The surface this binder covers is a patch of helix and strand on a bacterial PhnB-like domain-containing protein, where charged side chains lie among hydrophobic ones. The binder is a nanobody, with three loops, CDR1 to CDR3, on a supporting framework.

Target sequence: MRITPTLNFGGKCREAIQMYEKAFGGKITCLITYREANDPAYMQGLTEEQKDYIYHAELVLDNQRIIMSDHVDIPFSVCYSNFLTIMYDTKEEVQRAYEIMKEGSTTIYKMEETPYSSCRVVFIDKFGIRWGIMTEQTER

Starting nanobody: DVQLQESGGGLVQAGGSLRLSCAASGSIDDFASLGWWRQAPGKEREFVARINGNGSTKLADSVKGRFTISIDSAENTLALQMNRLKPEDTAVYYCFANLYESYWGQGTQVTVSS

Predicted starting complex, target first:
Amino acid sequence: MRITPTLNFGGKCREAIQMYEKAFGGKITCLITYREANDPAYMQGLTEEQKDYIYHAELVLDNQRIIMSDHVDIPFSVCYSNFLTIMYDTKEEVQRAYEIMKEGSTTIYKMEETPYSSCRVVFIDKFGIRWGIMTEQTER
Amino acid sequence: DVQLQESGGGLVQAGGSLRLSCAASGSIDDFASLGWWRQAPGKEREFVARINGNGSTKLADSVKGRFTISIDSAENTLALQMNRLKPEDTAVYYCFANLYESYWGQGTQVTVSS
Repeated sequence: MRITPTLNFGGKCREAIQMYEKAFGGKITCLITYREANDPAYMQGLTEEQKDYIYHAELVLDNQRIIMSDHVDIPFSVCYSNFLTIMYDTKEEVQRAYEIMKEGSTTIYKMEETPYSSCRVVFIDKFGIRWGIMTEQTER
Repeated sequence: DVQLQESGGGLVQAGGSLRLSCAASGSIDDFASLGWWRQAPGKEREFVARINGNGSTKLADSVKGRFTISIDSAENTLALQMNRLKPEDTAVYYCFANLYESYWGQGTQVTVSS
């Protein structure tokens, strides 16, 4: 049994994939458009542009999978109650990833030391997804 | 920019076989998925087959058991082996690749005579 995060982008999933690969690394191992899926639940309401939206994609980061998609039938909403945290060994790694992610983001907690991490930042990225990026320890 | 080029189309009698190839300008192993679509005259383009970066495959029901999709990493090509061809398989076949964008080839004509 595994817990797998699932992120919805409302039409910007391809752009998000590119940003996340640049910021965090990893590899996209599966990508299915709405056109290819041809799911009867959606197809009668899709524009030609929406048919190229992402029905299902998988980003693998450090042997862990994140499901990413563009839901076309649910209004987008930012969720403050849930978020994903990326953990690094060093402050320099946190800073480097955040430098890429910070464009168009909204800061929740500034990059700073905490009782449990030498460097932590929490924000909502330009796609409306909440992230934390921090070190696993207090001294590096 | 990614460029895809199909080859291997042609005229074949019903029951025959063809093998389509698709060459990519970049490394074919870097795409999240690769596949084949086809378009018969007067019809919408339809899905034929996909192979994902994790090696899993999907074929349309109409071609299961007859078509096989594969990657030749050494030749940097995507292939579609088409066996027991039927007149209904007559179409222009397009190579397709997905990563940050969708990329399409120019198409290759397959014609199956009765």

Numbering runs sequentially along each chain rather than by an antibody scheme. Every structure and every effect on binding here is a computer prediction, not a measurement. Each mutant carries substitutions in the binder and is compared with the parent, the best design so far.

Q: The starting nanobody has no reliable placement on the target. Hypothetically, would K58R in CDR2 make it worse at binding or better?

A: Neither, by prediction, so the parent stays. Exchanging one positive side chain for another leaves the placement unresolved.

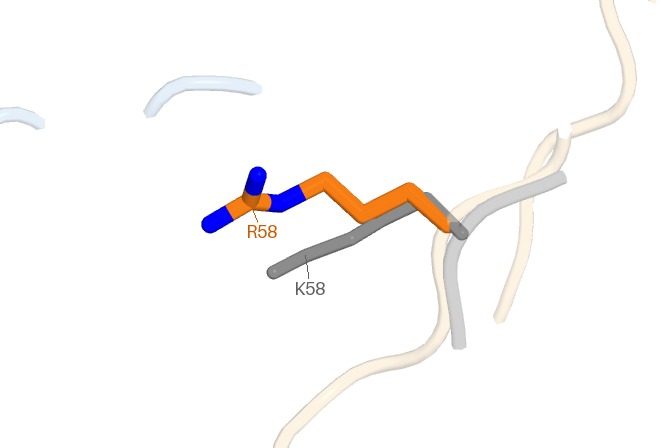
K58R, with the old side chain gray and the new one orange; target residues, blue in close-ups, are too distant to draw here. The close-ups each come from a single predicted structure, whose polar contacts are dashed; some don't hold up in repeat predictions, and the text doesn't count them.

Q: How would binding shift with R50I+Y100G+S102K, at CDR2 and CDR3 positions with no contacts yet assigned?

A: It would likely weaken, by prediction. Neither design docks convincingly, so contacts cannot say why.

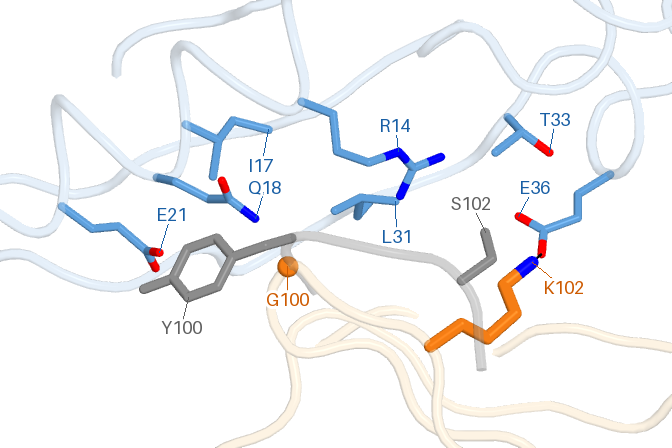
Y100G+S102K, with target residues including R14, E21 and T33.

Q: Does S102V alone, at that same unplaced CDR3 serine, leave the target bound more firmly?

A: Yes, far more firmly in the prediction, and this mutant becomes the parent. The nanobody now takes a definite position, with V102 against target D52. Valine's compact, branched side chain may supply useful packing or steady the loop.

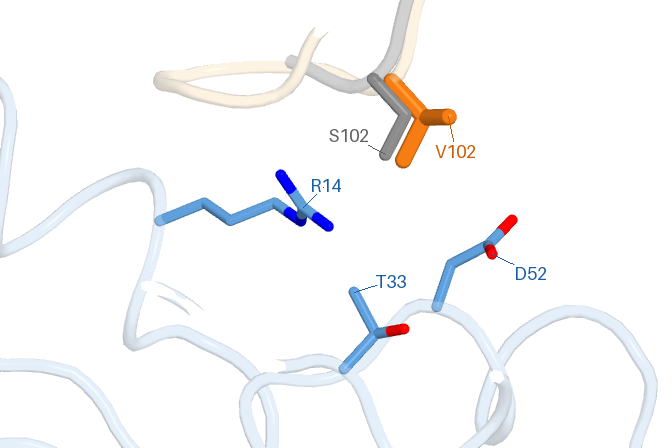
S102V, with target R14, T33 and D52.

Q: Binder S33 in CDR1 and N52 in CDR2 both hydrogen-bond to the backbone of target L31, and N52 also touches target C30. Would S33V+N52L+V102L, which also enlarges the valine, make binding worse or better?

A: Far worse, as modelled, with no dependable placement. Valine and leucine side chains cannot form those hydrogen bonds, a plausible cause, though V102L may contribute.

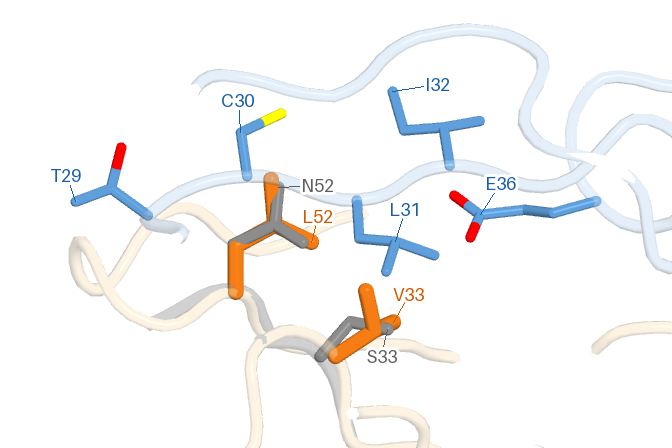
S33V+N52L overlaid on the parent's pose, with target residues including C30 and L31.

Q: The backbone of binder D29 hydrogen-bonds to target K27, while binder Y100 lies against the target helix at I17, Q18 and E21, hydrogen-bonding to the last. How would binding shift with D29N+Y100R+V102F?

A: It is predicted to weaken greatly, and the docking becomes uncertain. Arginine may be a poor replacement for a ring on this helix, and phenylalanine may crowd target D52.

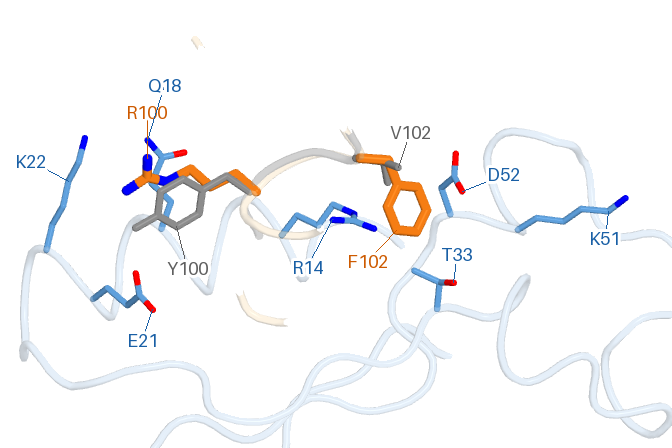
Y100R+V102F overlaid on the parent's pose, with target residues including Q18, E21 and D52.

Q: Binder N54 hydrogen-bonds to the backbone of target T29, and binder E101, next to the tyrosine, grazes target R14. Does N54D+Y100E+E101L hold the target more firmly?

A: No, the predicted hold is far weaker, and no clear arrangement emerges. One suspect is Y100E, which removes the ring and would bring a negative charge near target E21.

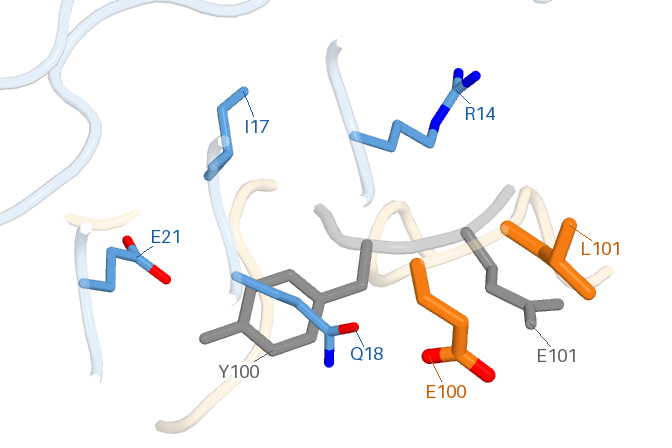
Y100E+E101L, with target R14, I17, Q18 and E21.

Q: Would S33G+Y100Q+V102A, shrinking the side chains that meet target L31, the target helix and target D52, make binding worse or better?

A: Far worse, computationally, with the binder's position in doubt. Smaller side chains probably surrender packing, but the three effects cannot be separated.

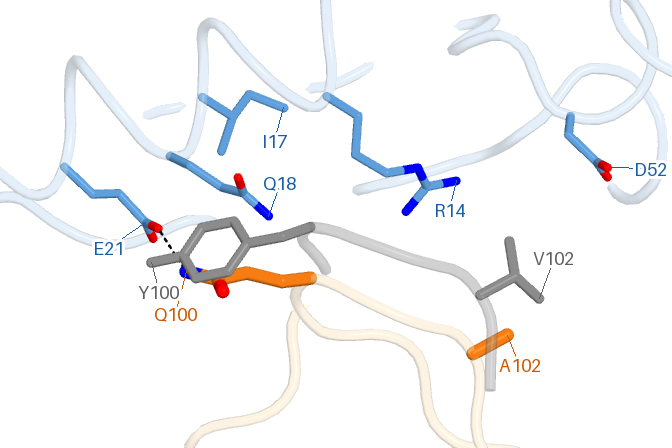
Y100Q+V102A, with target residues including I17, E21 and D52.

Q: In CDR3, N98 hydrogen-bonds to target R14 and touches target L31, while L99 bonds to that arginine through its backbone and rests on target I28. How would binding shift with N98D+L99I?

A: It is expected to weaken. D98 gains a salt bridge to target R14 and both positions keep their packing, but binder N52 loses its bond to target L31 and binder V102 leaves target D52. Those losses may outweigh the new charge pair.

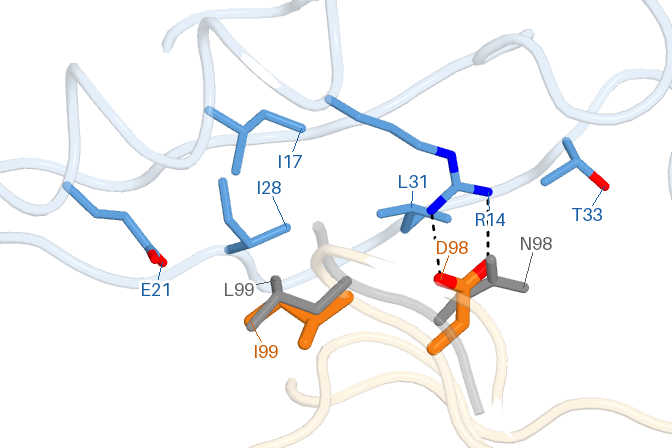
N98D+L99I, with target residues including R14, I28 and L31.

Q: Binder S33 bonds to target L31, whereas binder G53 and E101 only brush target T29 and R14, respectively. Is the target held more firmly with S33R+G53R+E101D?

A: No, far less firmly by prediction, and the nanobody finds no settled position. Arginine may be too large for the serine's place against the strand, though nothing isolates it.

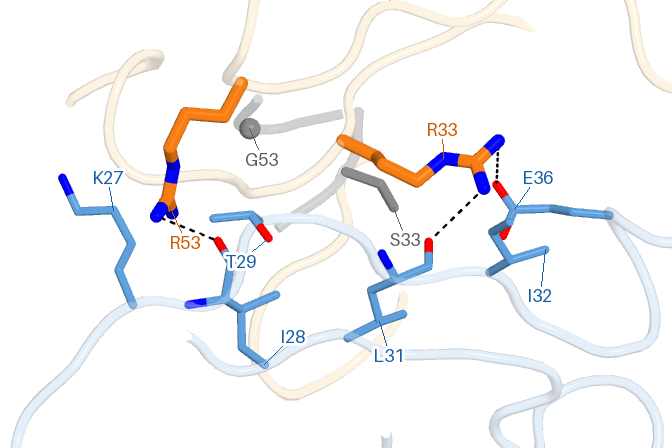
S33R+G53R, with target residues including K27, T29 and L31.

Q: S33E+N52E+K58R replaces both hydrogen-bond partners of target L31 and a lysine that skims target E36. Would binding be worse or better?

A: Far worse, in the model, with no trustworthy docking. Two neighbouring glutamates may repel each other and fit poorly where short, neutral side chains meet the target backbone.

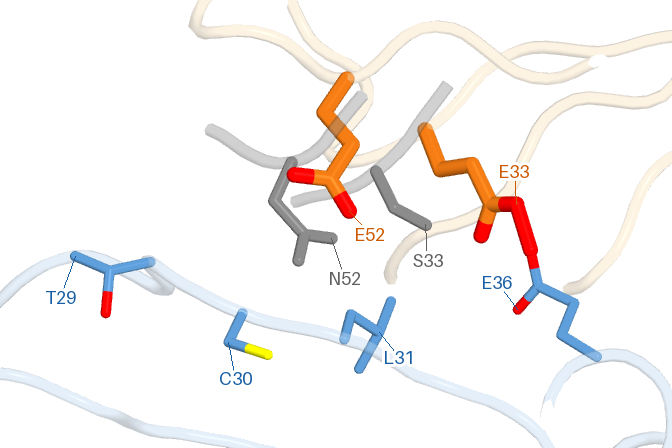
S33E+N52E, with target T29, C30, L31 and E36.

Q: Binder R50 forms a salt bridge with target E36, while binder N98 and V102 meet target R14 and D52. How would binding shift with R50S+N98R+V102I?

A: Predicted binding drops sharply, and the placement is lost. Removing the salt bridge and setting a positive charge beside target R14 could each be costly.

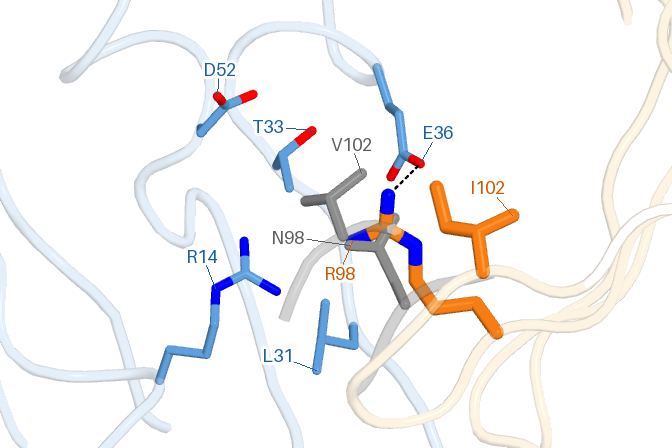
N98R+V102I, with target residues including R14, L31 and D52.

Q: A32 in CDR1 nestles against target I28 and L31. Does A32I leave the target bound more firmly?

A: No, far less firmly as computed, and the complex is no longer well defined. Isoleucine suits hydrophobic neighbours chemically, so the likely problem is a lack of room.

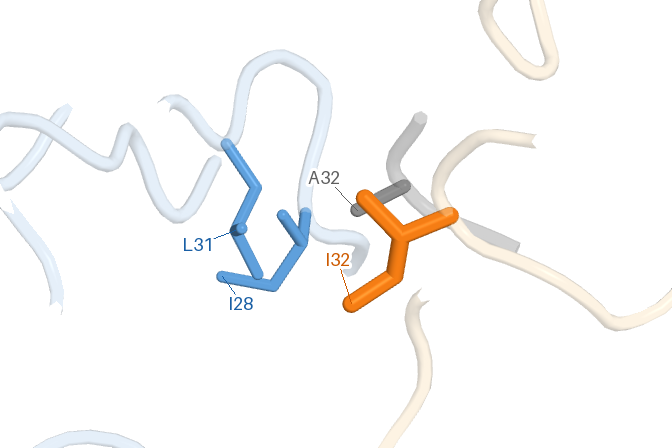
A32I, with target I28 and L31.

Q: With binder L99 on target I28 and binder E101 at the fringe of target R14, would L99E+E101W make binding worse or better?

A: Far worse is the prediction, without a credible placement. Putting a charge against target I28 is probably unfavorable, and the tryptophan's bulk may add to the cost.

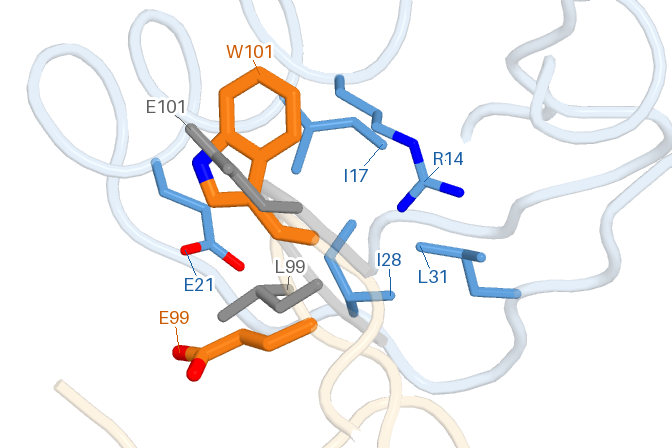
L99E+E101W, with target residues including R14, E21 and I28.

Q: Binder G53 and K58 hardly reach target T29 and E36. How would binding shift with G53R+K58R?

A: It is predicted to strengthen, and this mutant becomes the parent. R53 lies along target K27 and T29 and hydrogen-bonds to the backbone of target I28 and T29. R58 makes a salt bridge with target E36 and bonds to its backbone. Together these gains apparently outweigh the like charge of target K27 near R53 and the loss of binder D29's bond to that lysine. K58R made no difference earlier, perhaps because that nanobody had no settled position.

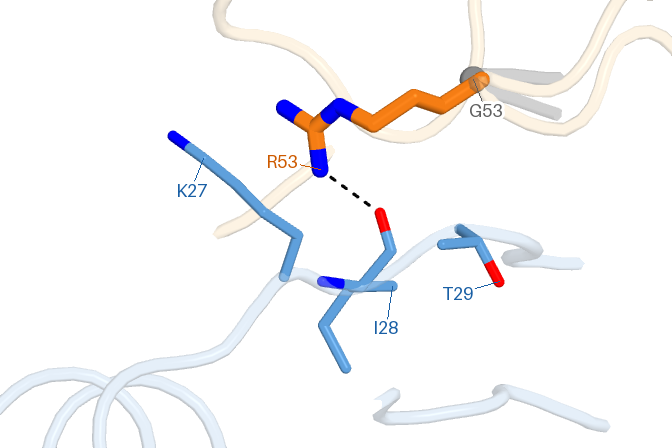
G53R, with target K27, I28 and T29.

Q: Does L99W, enlarging the leucine that rests on target I28, give a firmer hold?

A: No, the modelled hold is much weaker. The backbone bond to target R14 survives, but the packing on target I28 goes, as do binder S33's packing on target L31 and binder R58's salt bridge. Although binder W37 now reaches target E36, the large new ring seems to disturb the wider fit.

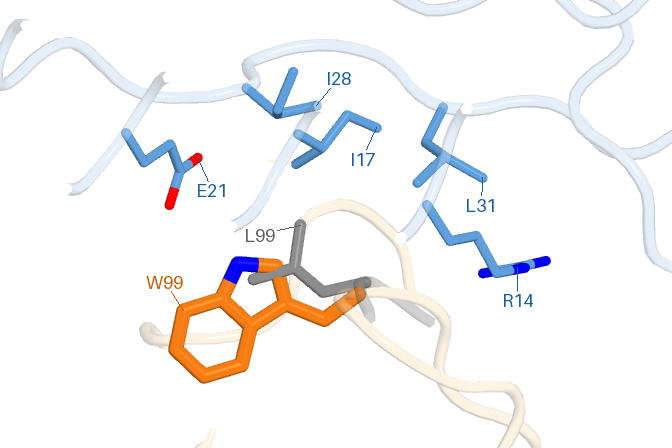
L99W, with target residues including R14, I17 and I28.

Q: Binder R58 engages both the charge and the backbone of target E36. Would R58N make binding worse or better?

A: Far worse, by prediction. N58 merely grazes target I32, and binder S33 and V102 lose their packing. Asparagine is shorter and neutral, suggesting that reach and positive charge matter here.

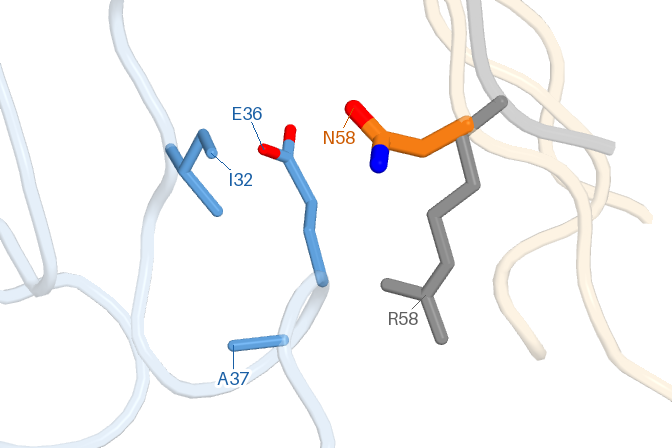
R58N, with target I32, E36 and A37.

Q: Binder D29 and F96 have no consistent target contact in this parent, and binder E101 only brushes target R14. How would binding shift with D29Q+F96V+E101K?

A: It is expected to strengthen, and all three substitutions are kept. Q29 and V96 make no lasting contact and K101 still only brushes target R14, though framework W37 now leans on target E36. The contacts do not readily explain the gain; loop shape or overall charge might.

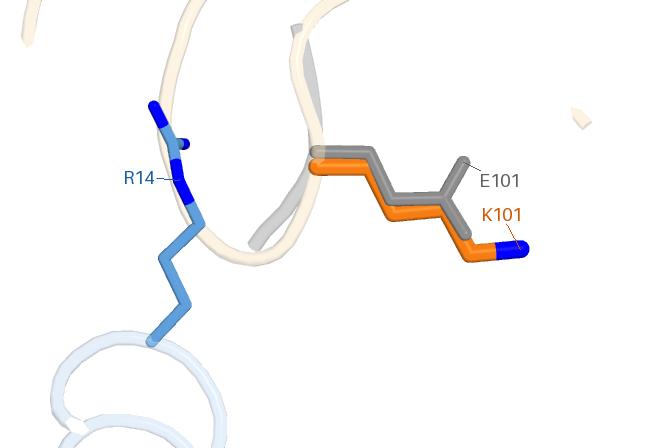
E101K, with target R14.

The best design overall carries D29Q+G53R+K58R+F96V+E101K+S102V. It has a confidently modelled interface and is predicted to bind far better than the start.

Final sequence: DVQLQESGGGLVQAGGSLRLSCAASGSIQDFASLGWWRQAPGKEREFVARINRNGSTRLADSVKGRFTISIDSAENTLALQMNRLKPEDTAVYYCVANLYKVYWGQGTQVTVSS

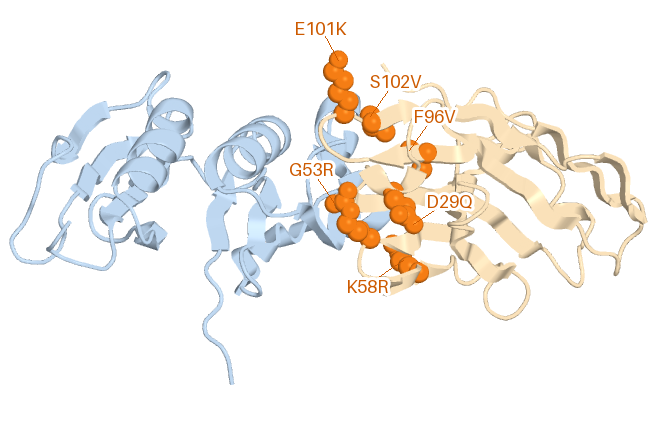
The whole final complex, with the target pale blue, the binder pale orange and side chains that differ from the start as orange spheres.

The predictions favor a binder that follows the target strand from K27 to I32 closely. That means a small A32, short polar S33, N52 and N54 for hydrogen bonds to the target backbone, and a long R53 lying alongside. Around target E36 they favor positive R50 and R58, backed by aromatic framework residues W37 and F47. In CDR3 they favor neutral N98 at target R14, a moderately sized hydrophobic L99 on target I28, aromatic Y100 on the helix, and compact V102 at target D52, the one substitution that brings a large predicted gain alone.

The clearest things to avoid are extra bulk at binder positions 32 and 99 and a short, neutral side chain at 58. With less certainty, because those substitutions come in groups, the predictions also disfavor replacing the binder's polar partners of the strand, giving up R50 or Y100, and putting a charge at 98 or 99.